Student: The target is a DUF5069 domain-containing protein from Nitrospinaceae, possibly just one domain of it.

Target sequence: MQEVLDLNIRNPRQPRDSWAGMVWIPRMADKARAARVGTLGEFMYPCPMDKIILGCLKLDAGKFGDLAEKLSDEELSSWFQDHLKNAPENEIEKANQALLTKQPDTPEKWEKFYAIRDELAPDRTDINTWAALIELEENQA

Starting minibinder sequence: EEEMIMNIRTERGGKTYTYDIRIREDKDGNLSFEVTSNDPKRAAALREKVARLMRADPDIAPFEFRKMFREFEDEMDQ

The two are predicted to dock like this:
């Protein structure tokens, strides 16, 4: 059985961590497993970014959770290698760009984004994507 | 239909509090909220705050949730 992280006291794997060349999947597996045993903490599964990747994988959150619960990391990684073996490389890269470049899409959302970023690290004006903001927050150990 | 989940455990004043938050969206986009806790008063209060937060901005809700939740727990300690 794969060890399940207690996300009340630890962060899941980083947004850019990848299996089968697609980002986010290891992070999503950490969250899905935690949700099944009640240790998801303040993380949300599925969150909006999970839904982007699930759509690209053509899986729903329940099915992904079933796989993550039953399979080890090694087995799950291999499962996705097989699942995506016929996917064109540009479709995998398109999914990665959709996830990694996602930004606020209204002035109101940008204002909230900047407020969060400036509270965490006001000098990091280079950060302008949700994935980068997550990395900023979670790497401030 | 999708179900979003959070499962929070905190310690306040020597007591452990647990919260299970489930948010469902039907095919028409309608949200429903279920919050359970080992403290029913806290469950009811949190449910209203979660509903308000998620209806306002689901993209930013994970970040805003942390701030909201910590303020909520401070209020409940009073």
């Amino acid at each position: 059985m794969q060890e399940v992280l207690d996300l009340n006291i630890r962060n899941p794997r980083q947004p850019r961590d990848s299996w089968a060349g697609m980002v986010w999947i290891p992070r999503m597996a950490d969250k899905a497993r935690a949700a099944r045993v009640g240790t998801l903490g303040e993380f949300m599964y599925p969150c909006p970014m999970d839904k982007i990747i699930l759509g690209c994988l053509k899986l729903d959150a329940g099915k992904f959770g079933d796989l993550a619960e039953k399979l080890s990391d090694e087995e799950l990684s291999s499962w996705f290698q097989d699942h995506l073996k016929n996917a064109p490389e540009n479709e995998i890269e398109k999914a990665n760009q959709a996830l990694l470049t996602k930004q606020p899409d209204t002035p109101e959302k940008w204002e909230k984004f900047y407020a969060i970023r400036d509270e965490l690290a006001p000098d990091r004006t280079d950060i302008n994507t949700w994935a980068a903001l997550i990395e900023l927050e979670e790497n401030q150990a | 239909e999708e179900e979003m989940i959070m499962n929070i455990r905190t310690e306040r004043g020597g007591k452990t509090y647990t919260y299970d938050i489930r948010i469902r969206e039907d095919k028409d986009g309608n949200l429903s909220f279920e919050v359970t806790s080992n403290d029913p008063k806290r469950a009811a209060a949190l449910r209203e705050k979660v509903a308000r937060l998620m209806r306002a901005d689901p993209d930013i809700a994970p970040f805003e949730f942390r701030k909201m939740f910590r303020e909520f727990e401070d209020e409940m300690d009073q």

Tutor: Every structure and binding change here is computed by a model that scores predicted interfaces, and none is measured.

Student: What happens when the binder takes D57E and F69N together?

Tutor: This mutant is inferior by the score. In the binder's loop, E57 keeps the salt bridge D57 makes with target K112, but the longer side chain also approaches the like charge of target E108. On helix 2, N69 hydrogen-bonds to target E42, which F69 only grazes, while binder R70 loses its salt bridge to that glutamate. Either mutation could be responsible.

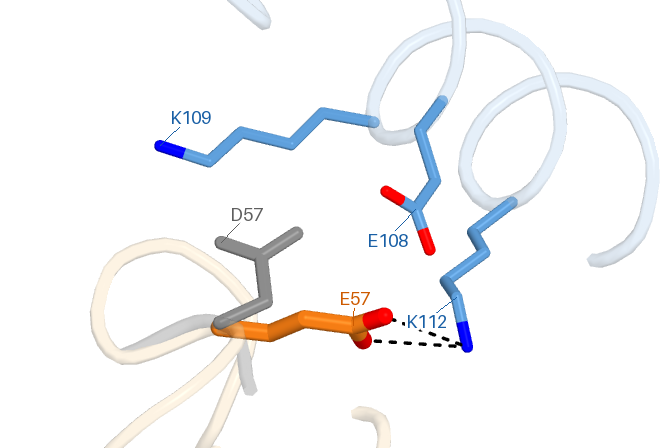
D57E beside target E108, K109 and K112, with the old side chain gray, the new one orange and target residues blue. Each close-up shows one of several predicted models, with close polar atoms joined by dashes; a bond that most other predictions lack is treated as absent in the text.

Student: What about I8L, in strand 1?

Tutor: It is predicted to be deleterious. Both side chains lie against target G41 and E42, though binder R9 no longer rests on target N8. Isoleucine's branching near the backbone suits strands, so leucine may hold this segment less well.

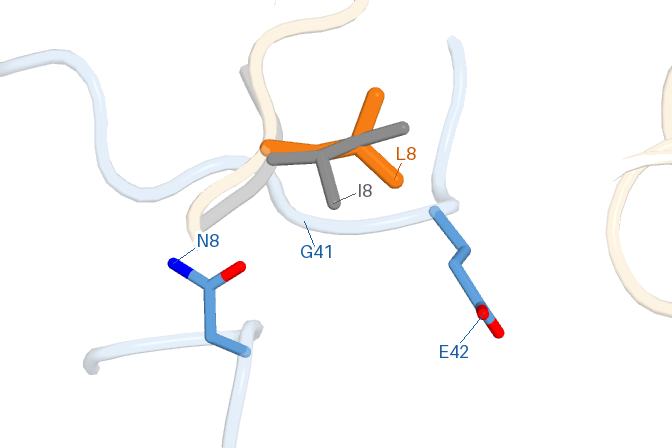
I8L with target N8, G41 and E42.

Student: And F63L, on helix 2?

Tutor: The prediction is neutral. F63 covers a largely hydrophobic target patch of I116, W130, L133, I134 and E137, of which leucine reaches only L133 and I134. New contacts may compensate: binder E64 meets target W130, and binder K67 pairs with target E119.

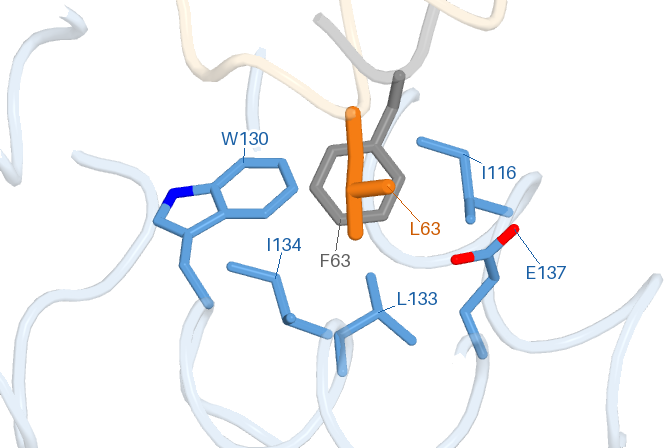
F63L with target I116, W130, L133, I134 and E137.

Student: How does P58V fare?

Tutor: The score is essentially unchanged. This loop proline only brushes target P48, and valine finds no lasting partner, so little seems to be at stake. Binder D59 gains a salt bridge to target K51, without evident benefit.

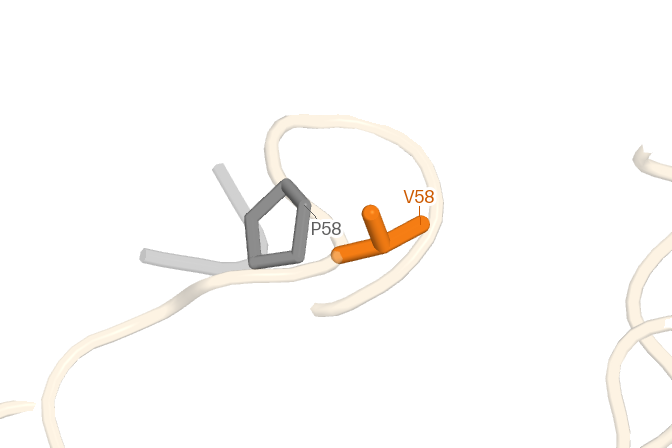
P58V, with the old binder overlaid on the new pose and no target residue near enough to draw.

Student: Suppose strand 1 takes both N7F and R9S.

Tutor: The pair is predicted to be deleterious. F7 keeps the backbone pairing with target G41 and adds contact with target A35, but cannot make asparagine's side-chain hydrogen bond to the backbone of target L40. S9 retains a backbone hydrogen bond to target N8 while giving up arginine's salt bridge to target D6. The lost polar contacts plausibly matter, though I cannot divide the cost between them.

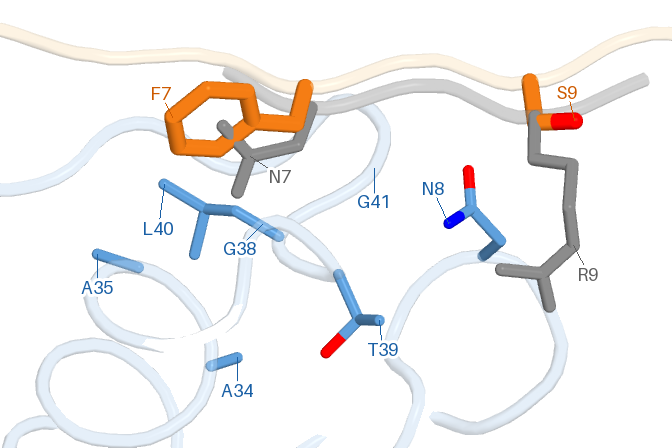
N7F and R9S with target N8, A35, G38, L40 and G41.

Student: What does E2Q do?

Tutor: It is predicted to be neutral. E2, at the start of strand 1, hardly engages the target. Glutamine lies against target K51 and hydrogen-bonds to it, but such a peripheral bond may be worth little more than bonding to water.

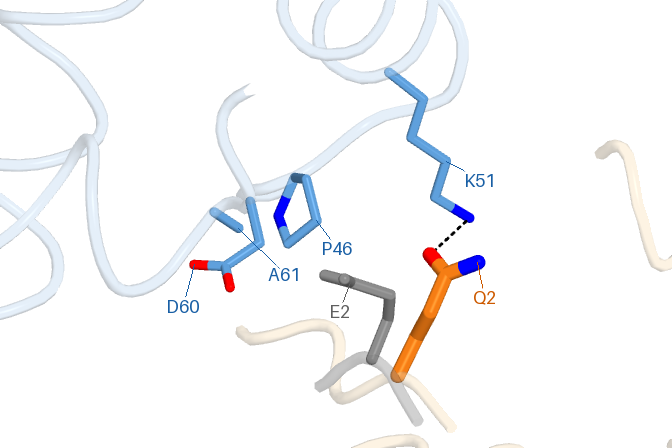
E2Q with target P46, K51, D60 and A61.

Student: Back at binder position 63, what about F63I?

Tutor: That mutant is inferior by the score. Isoleucine touches target I116, L133 and I134, losing phenylalanine's contacts with target W130 and E137. Leucine loses even more and is neutral, so lost contact alone cannot explain this. Isoleucine's branched shape may sit less comfortably in the helix.

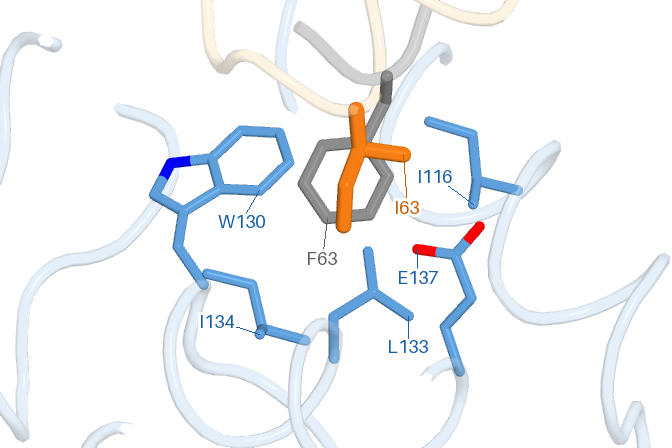
F63I with target I116, W130, L133, I134 and E137.

Student: And A61E, in the loop?

Tutor: It is predicted to be beneficial, and this mutant becomes the parent sequence. Alanine has no consistent partner, whereas glutamate reaches target P48 and W130 and forms a salt bridge with target K102. It probably suits the site because its carbon stem can lie against the rings while its charged tip meets the lysine.

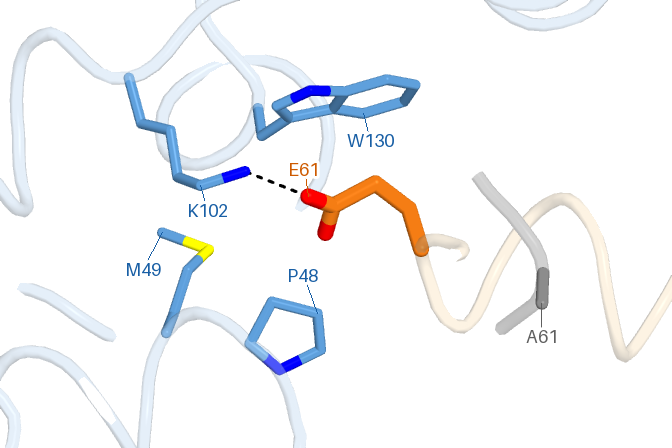
A61E with target P48, M49, K102 and W130.

Student: What comes of R66K on that background?

Tutor: By the score, it is inferior to the parent sequence. Both helix 2 side chains rest against target E42 and pair with target E137, so the contacts offer no clear explanation. Arginine's broad, flat tip may bond with these acids better than lysine's single amino group.

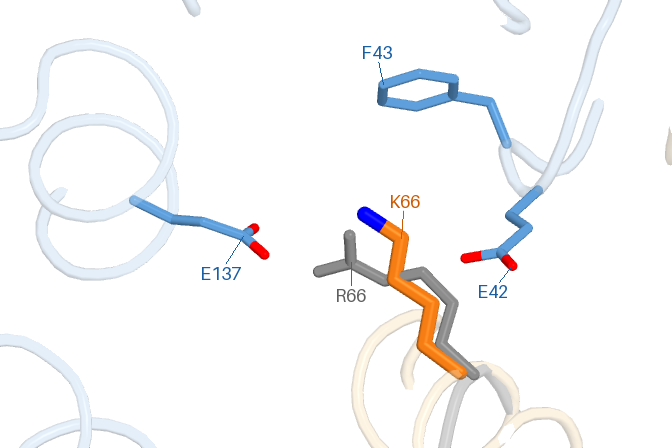
R66K with target E42, F43 and E137.

Student: And R66K combined with D57N?

Tutor: The combination is predicted to be strongly deleterious. In the parent sequence, D57 pairs with target K109, and the uncharged asparagine loses that link. K66 keeps its salt bridge to target E137 but now leaves target E42. Since R66K alone costs less, removing the loop's charge probably adds to the damage.

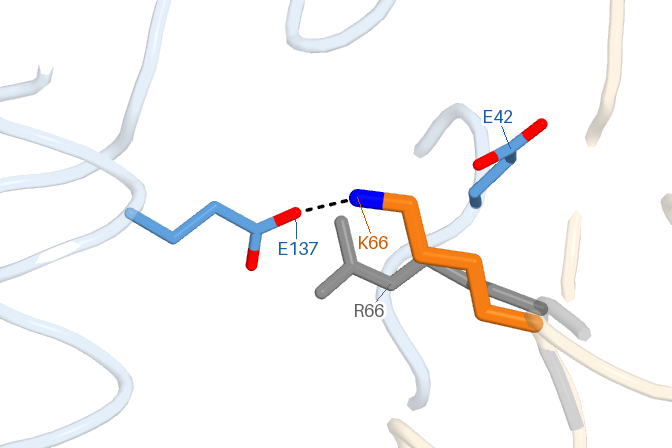
R66K with target E42 and E137.

Student: What about E3D with E64R?

Tutor: This mutant is far inferior by the score. In strand 1, either acid at position 3 only skims target Y45 and P46. On helix 2, E64 lies against target K109 and K112 and forms a salt bridge with the latter, whereas arginine brings a positive charge up to K112. Repulsion is the likelier cause, although neither mutation appears alone.

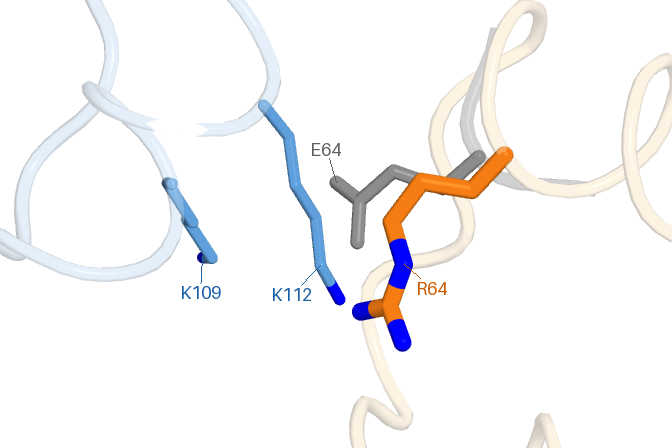
E64R with target K109 and K112.

Student: How do M4Y and E61P do together?

Tutor: They are predicted to be strongly deleterious. In strand 1, tyrosine abandons methionine's contact with target M44 for target P46 and K51, hydrogen-bonding to the lysine. P61 still touches target W130 but loses target P48 and K102, which binder D59 takes over. The result fits the value of E61, but M4Y may contribute too.

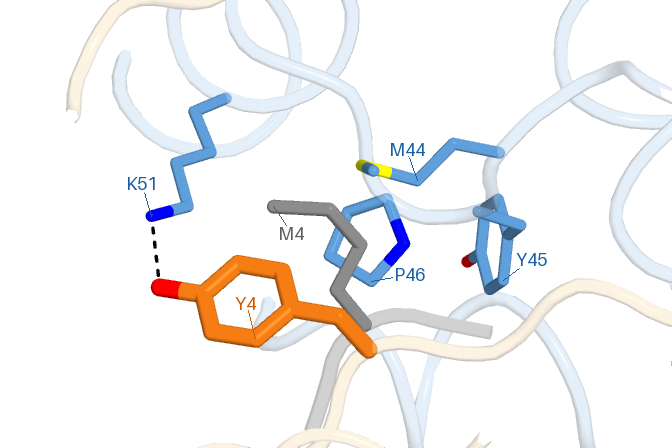
M4Y with target M44, Y45, P46 and K51.

Student: What if D59R reverses a charge in the loop?

Tutor: The score stays about level. In the parent sequence, D59 hydrogen-bonds to target K109 through its backbone, which arginine can also do. Arginine adds a salt bridge to target D105, but with target lysines nearby, attraction and repulsion may roughly cancel.

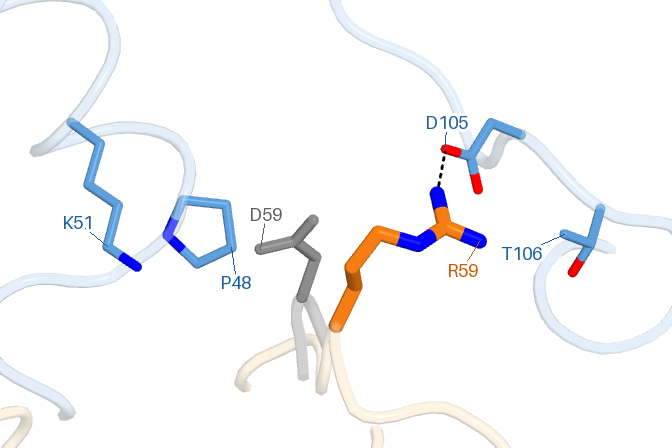
D59R with target P48, K51, D105 and T106.

Student: And P62E, at the start of helix 2?

Tutor: The mutant is superior by the score and becomes the parent sequence, retaining A61E. Proline touches only target C47. Glutamate lies against target F43, M44 and C47, hydrogen-bonds to the M44 backbone and forms a salt bridge with target K31. These gains apparently outweigh the nearby negative charge of target D50. Binder R66 also gains a salt bridge to target E42.

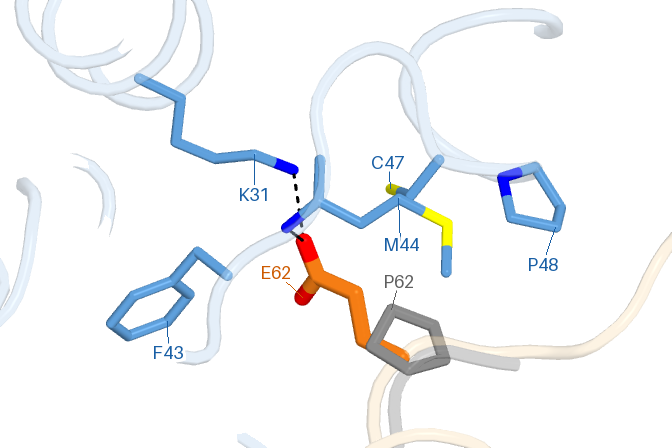
P62E with target K31, F43, M44, C47 and P48.

Student: What does F69Q do?

Tutor: It is predicted to be strongly deleterious. Both side chains make only glancing contact with target E42, so the local contacts do not explain it. The losses are in strand 1, where binder N7 loses a hydrogen bond to the backbone of target T39, and binder R9 loses its bonds to target D6 and N8. Perhaps phenylalanine helps hold helix and strand in position. That would also fit the mutant containing F69N.

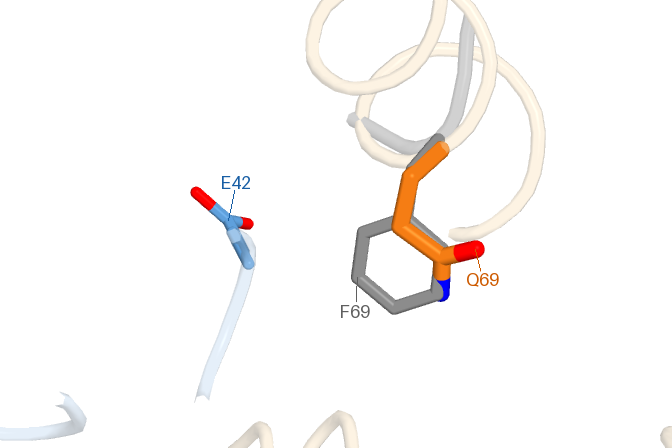
F69Q with target E42.

Student: What about E34S together with F63S?

Tutor: This mutant is superior by the score, and both mutations join the parent sequence. Position 34, in strand 3, has no regular target partner either way. S63 gives up target I116, L133 and I134, but still touches target W130 and hydrogen-bonds to target E137. A small polar residue may fit well beside that acid, so filling the hydrophobic patch seems unnecessary here. Still, E34S could act indirectly, and neither mutation can take sole credit.

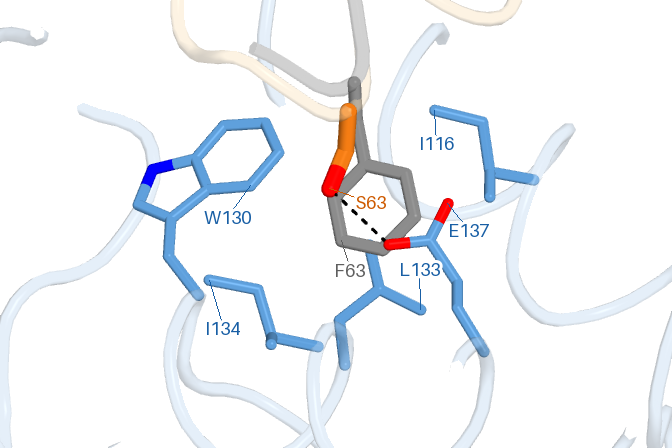
F63S with target I116, W130, L133, I134 and E137.

Student: And D59S?

Tutor: It is predicted to be neutral. Aspartate and serine both merely skirt target P48 and K109, and a new contact between binder I60 and target M44 brings no clear gain. As with D59R, the side chain here seems to matter little.

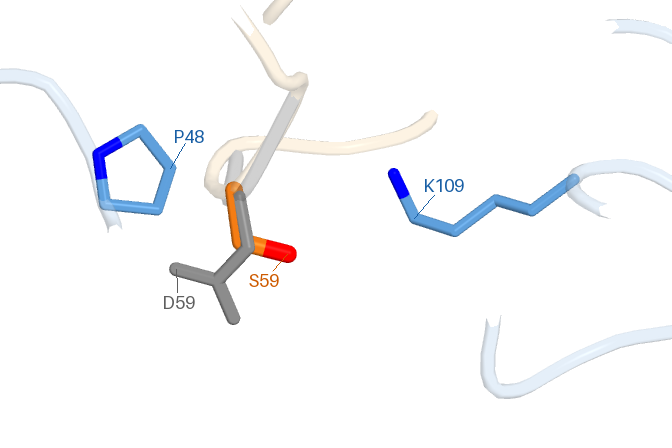
D59S with target P48 and K109.

Student: Which design is best overall?

Tutor: The one carrying E34S, A61E, P62E and F63S. It is far superior to the start by the score, and its interface is predicted with confidence.

Final sequence: EEEMIMNIRTERGGKTYTYDIRIREDKDGNLSFSVTSNDPKRAAALREKVARLMRADPDIEESEFRKMFREFEDEMDQ

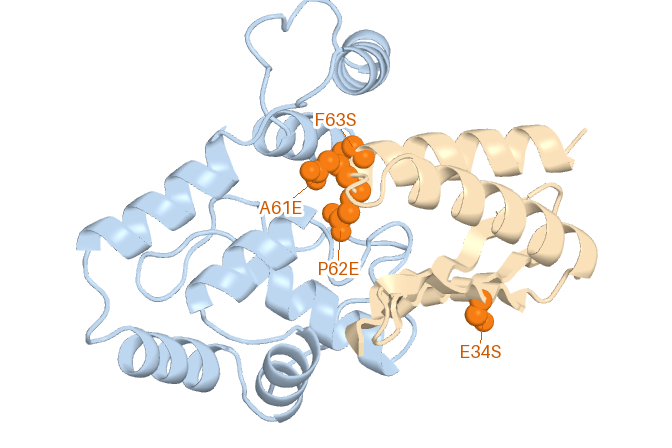
The final complex, with the target pale blue, the binder pale orange and side chains that differ from the start as orange spheres.

Student: So what does this target want from a binder?

Tutor: The predictions favor a strand running along the target loop from G38 to Y45, with binder I5 and N7 pairing backbone to backbone and M4 and M6 against target M44. They support keeping N7 for hydrogen bonding, isoleucine at 8 and R9 for target D6.

In the binder's loop and early helix 2, they favor acids facing the target's lysines: E61 for K102, E62 for K31, and D57 and E64 for K109 and K112. Farther along, the preference turns positive, with binder R66 and R70 meeting target E42, and R66 also reaching target E137. Binder position 69 favors phenylalanine, while 63 accepts leucine or, alongside E34S, serine. Positions 2, 58 and 59 appear tolerant.

The predictions argue against leucine at 8, isoleucine at 63, lysine at 66 and a polar amide at 69. On the less direct evidence of paired mutations, they also discourage removing the negative charge at 57 or 61, or reversing it at 64.